# Shaping an antibody Fv against a DUF951 domain-containing protein

The starting design is an antibody Fv modelled against a DUF951 domain-containing protein.

Target sequence: MEDKNFGLYDIVEMKKQHPCGTNRWKIVRMGADIRIKCEGCGHSVLLPRREFTRKMKKVLVKHEES

Starting design: VH: QVQLVQSGAEVKKPGSSVKVSCKASGGTDRYIIFSWVRQAPGQGLEWMGWIIPFRGRTNYAQKFQGRVIITADESSNTAYMELNSLKSEDTAVYYCAKFEQLSDSSGYYDEAFVIGIWGQGTMVTVSS VL: DIVLTQTPLSLPVSLGDQASISCRSSQSVKGWFGGDVLHWYLQKPGQSPKLLIYKASNRFSGVPDRFSGSGSGTDFTLKISRVEAEDLGVYFCSQDVNWKSITFGAGTKLELK

Co-folded model of the target and the binder:
Amino acid sequence: MEDKNFGLYDIVEMKKQHPCGTNRWKIVRMGADIRIKCEGCGHSVLLPRREFTRKMKKVLVKHEES
Amino acid sequence: QVQLVQSGAEVKKPGSSVKVSCKASGGTDRYIIFSWVRQAPGQGLEWMGWIIPFRGRTNYAQKFQGRVIITADESSNTAYMELNSLKSEDTAVYYCAKFEQLSDSSGYYDEAFVIGIWGQGTMVTVSS
Amino acid sequence: DIVLTQTPLSLPVSLGDQASISCRSSQSVKGWFGGDVLHWYLQKPGQSPKLLIYKASNRFSGVPDRFSGSGSGTDFTLKISRVEAEDLGVYFCSQDVNWKSITFGAGTKLELK
């Protein structure tokens, strides 16, 4: 089983597009639940980690400390 | 608190155009989404379209596609709705509205994102 | 488009009555994350619509607890346990499942007998 590598402040793509037409989500909180925020419209969603992992397609941009 | 203030009432002739403004003030953020909804006298509500000014993205209801143009000036937090080729049946109050993200007290995993704040409305009368 | 059918279209009441308003959708109003994206608004005479209930059952800030929403899927109900004078006006349900087609019910006028 491949671990999906995602972390706080990463930008991810979900398998289903948000109604606003944007499919870029920033991970803004992590734990047993994952909070993501739509980069197009600001809609914030809290998902159980298992559901987030199942619904996430791929990491688009990894956050790097500068 | 966010407030939406619209431009004043207008009287127009058939075949002309109208452009209504809607200024948001009071703690807006860059993700503001303006929606336009109209109400003919004594009738229900009819959604026209929305704009996300920060992204410049719009969507229009199928009925108004080709006649409505929704624009925005992000720097002034102002949205505009222009309706072309006016007919008498376009006589209505035109509302701007704003989506709100609202807390879900029931324990849902997603927060509500819903039209929550409405402007005062702009009466547009189309008559010969 | 999702059609929202409200019944009744006119609801005469006496103050203190319980009132019940139905909204039925032509298809599911389950949103992207699975919640019911069905909302209720009150428009008092001469005023803009105001949000009462969001996502079927959540009261908006400042809405009295005599207002309650219920239902799921395609059948939704707004109830007022004891009608007061300030509750008179037109009630609309609305859905925003798909942001290409946001629709409203035709409205239910709550008015005195």

All structures and binding effects here are computed predictions, not measurements. Numbering runs sequentially along each chain rather than following an antibody scheme. Binder residues carry VH or VL, and unlabelled residues belong to the target.

The Fv sits across two target loops and the neighbouring strands. VL W32, VL W99, VH W50 and VH R57 meet the loop from K16 to T22, while VH Y31, VH R55 and VH F113 gather around the turn from E39 to C41. VH Q101 and VH Y109 hydrogen-bond to the backbone of the following strand, VL F33 covers its V45 and L47, and VH E111 forms a salt bridge with R35.

## Round 1: VH F113Y

Think of VH F113Y as a predicted upgrade to binding. In CDR-H3, the phenylalanine rests against target C41 and H43. Tyrosine keeps both contacts and adds a hydrogen bond to the C41 backbone, although VH Y109 loses its backbone bond with L46. The likely benefit is a polar anchor added without sacrificing the ring. This variant becomes the current lead.

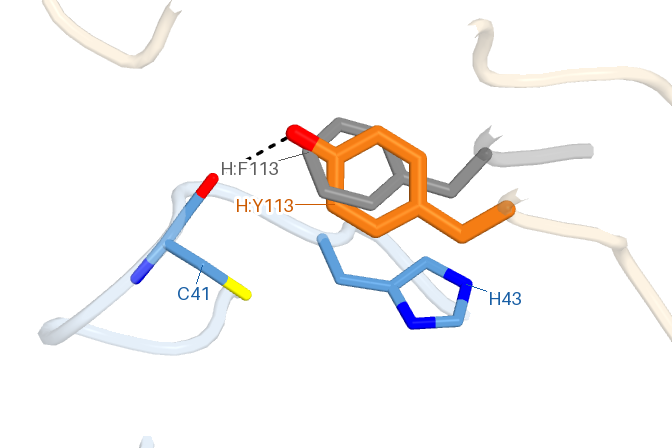
VH F113Y beside target C41 and H43, with the old side chain gray, the new one orange and target residues blue. Only one of the repeated predictions is pictured each time, with dashes for its possible hydrogen bonds; the text follows the consensus of the predictions, so the two can differ.

## Round 2: VH Y31K, R55L and R57F

The variant with VH Y31K, R55L and R57F, set against the current lead, is a far weaker predicted binder. In the lead, VH Y31 lies over K37 and G40 to G42, while VH R55 and VH R57 bond to the backbones of E39 and C20, respectively. Leucine and phenylalanine side chains cannot donate such bonds, but the variant has no reliable placement, so the cause is uncertain. The lead stands.

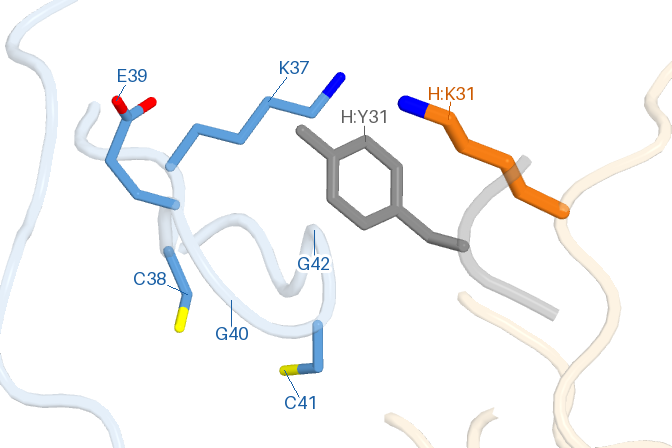
VH Y31K with target residues K37 through G42.

## Round 3: VH I33V, Y108Q and Y109K; VL F33L

With VH I33V, Y108Q and Y109K plus VL F33L, the binder is predicted to engage the target about as before. Replacing the CDR-H3 tyrosines removes a hydrogen bond to D33 and packing against L46 and L47. VH V33 still grazes C41, VL L33 still meets V45, and VH Y31 gains contact with E39. The contacts do not explain why the losses cost so little. Nothing is carried forward.

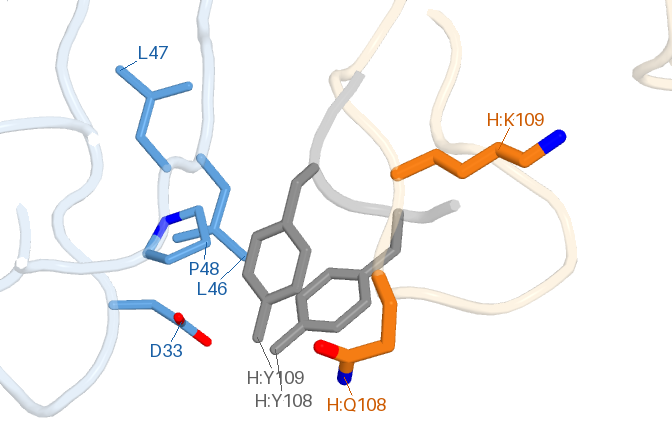
VH Y109K and Y108Q with target D33, L46, L47 and P48.

## Round 4: VH Y31F and Y113M; VL F33L

Given VH Y31F and Y113M with VL F33L, the variant is expected to roughly equal the current lead in binding. VH F31 retains only K37, and VH M113 retains H43 but loses C41 and its hydrogen bond. VL L33 stays on V45, while VL W32 trades packing on K16 for V45. The bond to C41 thus appears dispensable in this combination. The lead is unchanged.

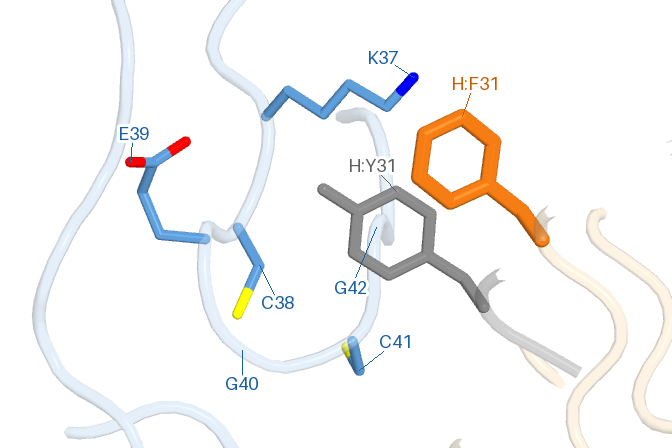
VH Y31F beside the target stretch from K37 to G42.

## Round 5: VH I52W, R55W and R57Y; VL F33T

With VH I52W, R55W and R57Y plus VL F33T, predicted affinity sinks far below the current lead's. Beforehand, VH I52 touches C41, both arginines bond to target backbone, and VL F33 meets V45. Several bulky rings in CDR-H2 may crowd the target loops, though no dependable model of this complex confirms it. The substitutions are discarded.

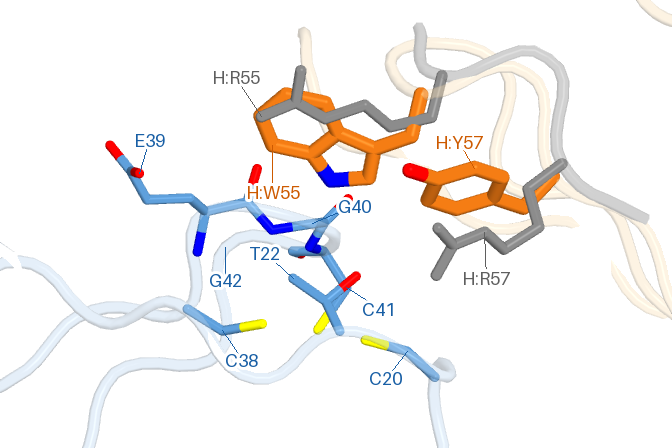
VH R57Y and R55W, overlaid on the earlier design's pose, with target C20, T22 and C38 through G42.

## Round 6: VH Y109H

The VH Y109H variant brings no real gain or loss in predicted binding. Histidine keeps the tyrosine's contact with L47, restores the backbone pairing with L46 and hydrogen-bonds to E51. Extra hydrogen bonds need not help, perhaps because polar groups must give up water to form them. The lead keeps tyrosine.

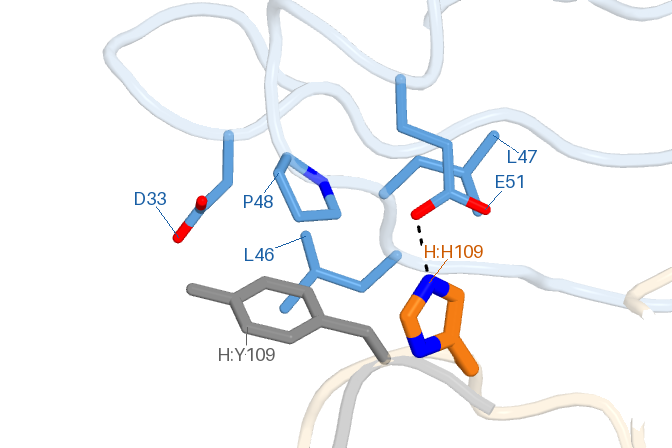
VH Y109H with target D33, L46, L47, P48 and E51.

## Round 7: VH Y31F, Y109F and Y113E

Think of VH Y31F, Y109F and Y113E together as a downgrade to computed binding. The original tyrosines contact the K37 to G42 stretch, L47, and C41 with H43, respectively; their replacements cannot be placed with confidence. Since VH Y31F and other changes at VH 109 are tolerated in earlier rounds, suspicion falls on the glutamate, which puts a charge where a ring packs. That remains an inference, and the lead holds.

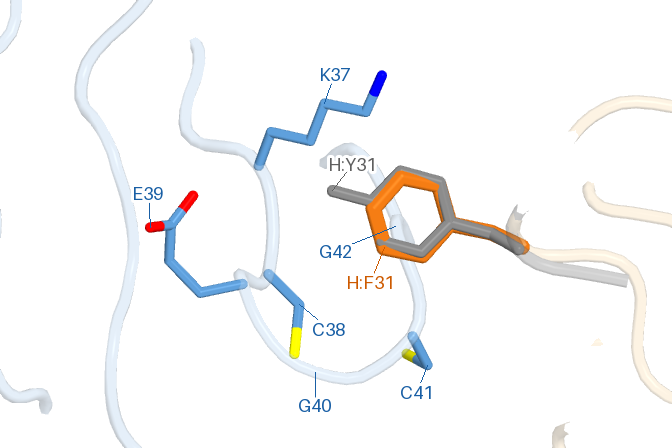
VH Y31F with target K37, C38, E39, G40, C41 and G42.

## Round 8: VH I52V, E111V and Y113H

Set against the current lead, the VH I52V, E111V and Y113H variant is modelled as a weaker binder. VH V52 leaves C41 and only brushes G40. VH V111 forfeits the salt bridge with R35 for glancing contact with H43 and V45. VH H113 bonds to H43 instead of C41, and VH Y109 regains its backbone bond with L46. Losing the charge pair is a plausible cost, but it is not isolated here. None of these is kept.

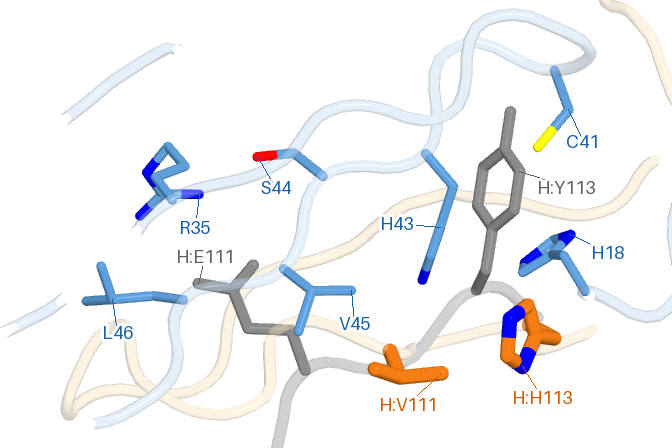
VH Y113H and E111V with target H18, R35, C41 and H43 through L46.

## Round 9: VH I52P, Y109R, A112L and Y113L

Carrying VH I52P, Y109R, A112L and Y113L, the binder is predicted to bind less readily. In the lead, VH I52 and VH Y113 meet C41, VH Y109 meets L47, and VH A112 just reaches H43. Proline restricts the backbone, and leucine at VH 113 cannot make the tyrosine's hydrogen bond. Either might matter, but the new pose is too uncertain to tell. The lead stays.

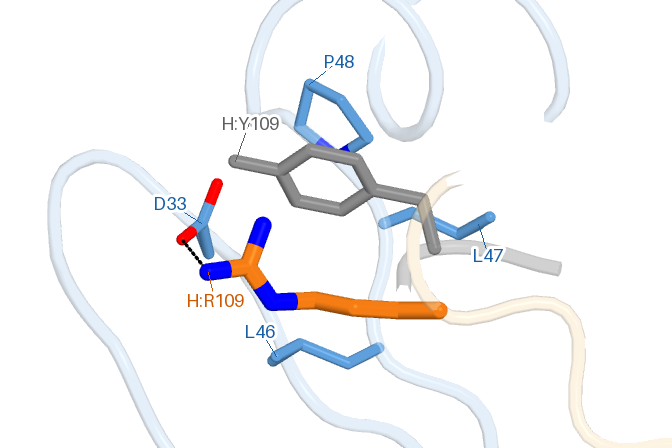
VH Y109R with target D33, L46, L47 and P48.

## Round 10: VH I52N and Q101T; VL W99F

Given VH I52N and Q101T with VL W99F, binding is expected to fall far short of the current lead's. Before the change, VH I52 touches C41, VH Q101 bonds to the S44 backbone, and VL W99 in CDR-L3 spans H18, P19 and C20. Shorter or more polar replacements could loosen all these sites at once, although no trustworthy pose shows how. The variant is dropped.

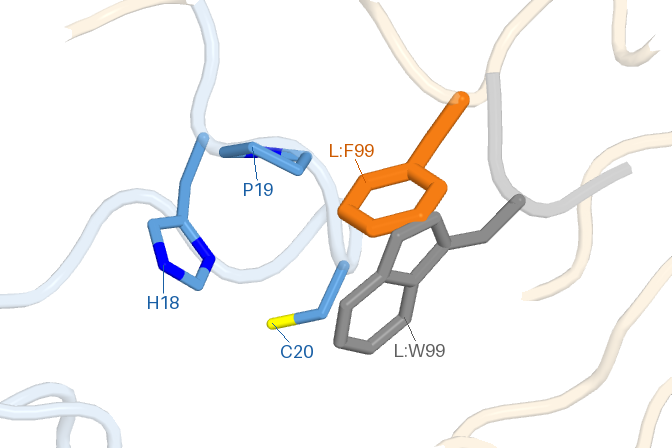
VL W99F with target H18, P19 and C20.

## Round 11: VH R57Y, Q101T and E111I; VL W32N

With VH R57Y, Q101T and E111I plus VL W32N, computed affinity falls below the current lead's. The replaced VH residues supply bonds to the C20 and S44 backbones and the salt bridge with R35. VL W32 covers M14, K16, H18, P19 and W25. Isoleucine has no charge and asparagine offers little surface, so several losses are plausible, but the variant's contacts are unresolved. The lead is retained.

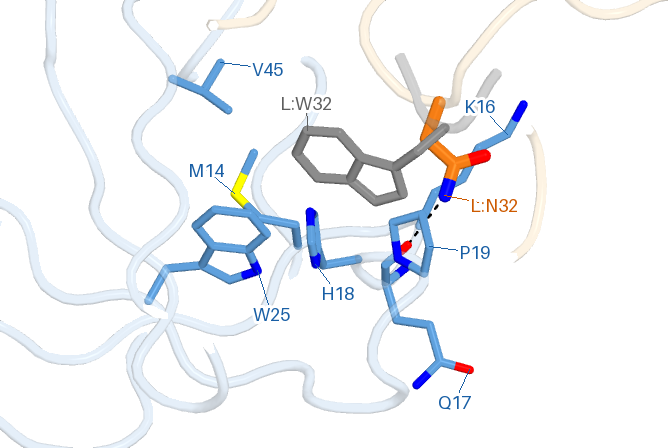
VL W32N with target M14, K16 through P19, W25 and V45.

## Round 12: VH R55A

The VH R55A variant is a keeper, predicted to bind the target better. Alanine at this CDR-H2 position preserves contact with G40 and gives up the arginine's bond to the E39 backbone. The contacts alone do not explain the gain; possibly that bond does not repay the cost of immobilising a long, charged side chain. The current lead now carries VH F113Y and R55A.

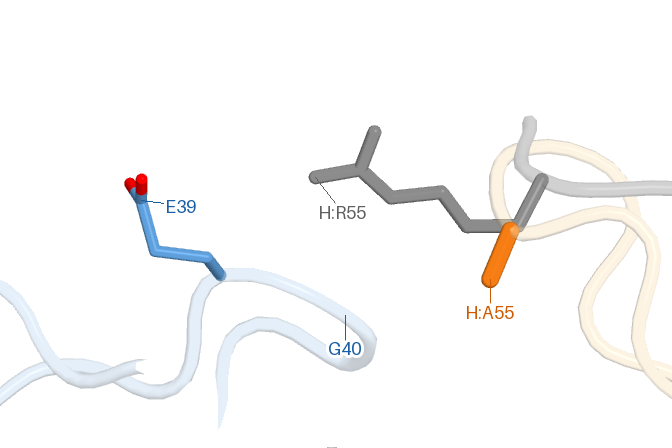
VH R55A with target E39 and G40.

## Round 13: VH Y31M, A55I and Y109R; VL F33Y

Think of VH Y31M, A55I and Y109R with VL F33Y as a large predicted downgrade. In this lead, VH Y31 and VH A55 sit against the turn around G40, VH Y109 lies along L46 to P48, and VL F33 meets W25, V45 and L47. A hydroxyl may suit that last, hydrophobic patch poorly, and both VH tyrosine rings are lost. Without a credible pose, no single cause can be assigned. The lead stands.

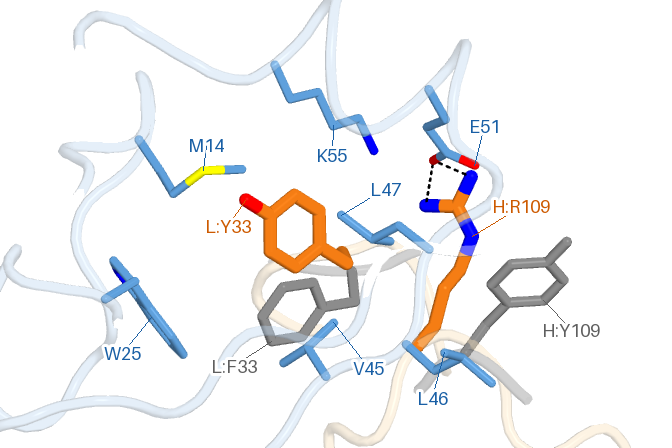
VH Y109R and VL F33Y with target M14, W25, V45 through L47, E51 and K55.

## Round 14: VH Q101N and S103Y; VL W32Y

The variant with VH Q101N, VH S103Y and VL W32Y, set against the current lead, is a stronger predicted binder. VH N101 keeps the S44 backbone bond and adds one to G42, while giving up packing on H43. VH Y103 lies against R35 and S44, where serine makes no lasting contact. VL Y32 preserves the K16 backbone bond and covers K16 to P19 and W25, whereas this lead's tryptophan meets only M14 and K16.

Elsewhere, VH Y31 reaches E39, VH I33 meets C41 and VH Y109 bonds to D33, while VH E111 loses a backbone bond to H43. New aromatic surface and backbone recognition probably help, but their shares cannot be separated. All three substitutions enter the lead.

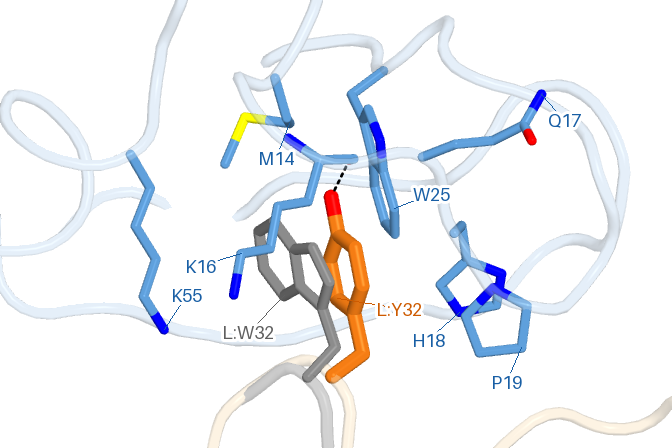
VL W32Y with target M14, K16 through P19, W25 and K55.

## Round 15: VH A55R, R57K and Y108K; VL F60A

With VH A55R, R57K and Y108K plus VL F60A, the binder is predicted to bind more readily. The restored VH R55 keeps alanine's G40 contact and bonds to the backbones of C20 and G40. VH K57 merely brushes C20, giving up arginine's bonds to C20 and T22. VH K108 leaves L46, and VL 60 has no persistent contact before or after. VH F54 gains G40, while VH Y31, VH I33 and VH W50 lose G40, C41 and C20, respectively.

Arginine at VH 55 now bridges both loops, perhaps because VH 57 has made room. That would reconcile this result with round 12, though no substitution is isolated. All four are kept.

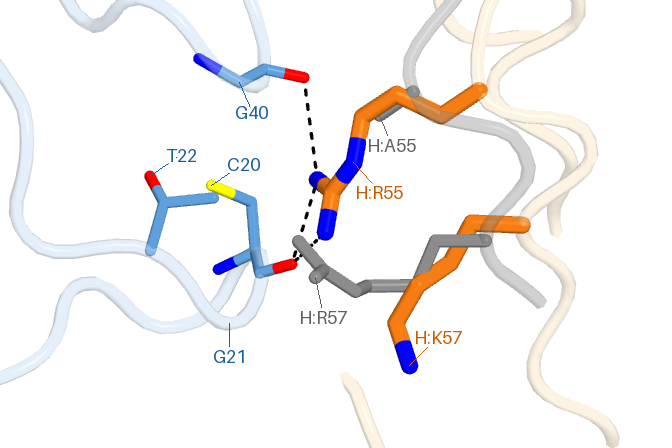
VH A55R and R57K with target C20, G21, T22 and G40.

## The resulting design and what this target favors

The best design overall comes from round 15: VH: QVQLVQSGAEVKKPGSSVKVSCKASGGTDRYIIFSWVRQAPGQGLEWMGWIIPFRGKTNYAQKFQGRVIITADESSNTAYMELNSLKSEDTAVYYCAKFENLYDSSGKYDEAYVIGIWGQGTMVTVSS VL: DIVLTQTPLSLPVSLGDQASISCRSSQSVKGYFGGDVLHWYLQKPGQSPKLLIYKASNRASGVPDRFSGSGSGTDFTLKISRVEAEDLGVYFCSQDVNWKSITFGAGTKLELK

It carries VH R57K, Q101N, S103Y, Y108K and F113Y with VL W32Y and F60A. Its predicted binding is far better than the starting design's, and its interface is modelled with confidence.

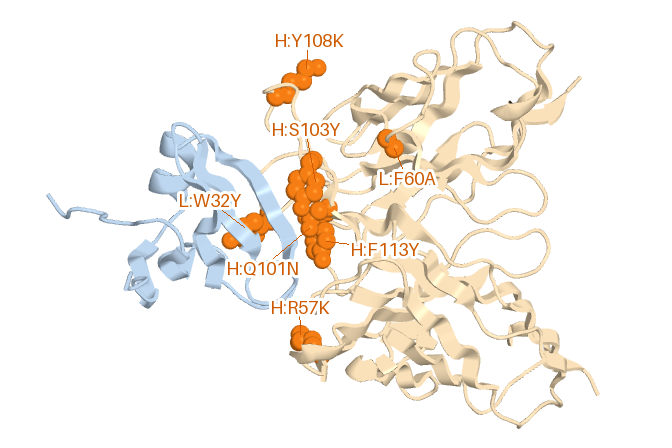
The whole final complex, with the target pale blue, the binder pale orange and side chains that differ from the start as orange spheres.

The predictions favor aromatic coverage of the target's loops and strands: VL Y32 and VL W99 around H18 and P19, VH Y31 beside K37, VH Y103 against R35, and VL F33 and VH Y109 around L47. They also favor hydrogen-bond donors that reach exposed backbone, as VH Y113 does at C41 and VH N101 at G42 and S44. Of these, only the VH 113 tyrosine shows a gain on its own. Acidic VH D29 and VH E111 complement target K37 and R35.

VH 55 depends on context, with alanine favored alongside VH R57 and arginine fitting alongside VH K57. VH 108 and VH 109 tolerate some polar replacements. The changes to avoid, all judged in combination, are loading CDR-H2 with bulky hydrophobic residues, removing the VH E111 charge, placing an acid at VH 113, shrinking VL W99 and stripping the ring from VL 32.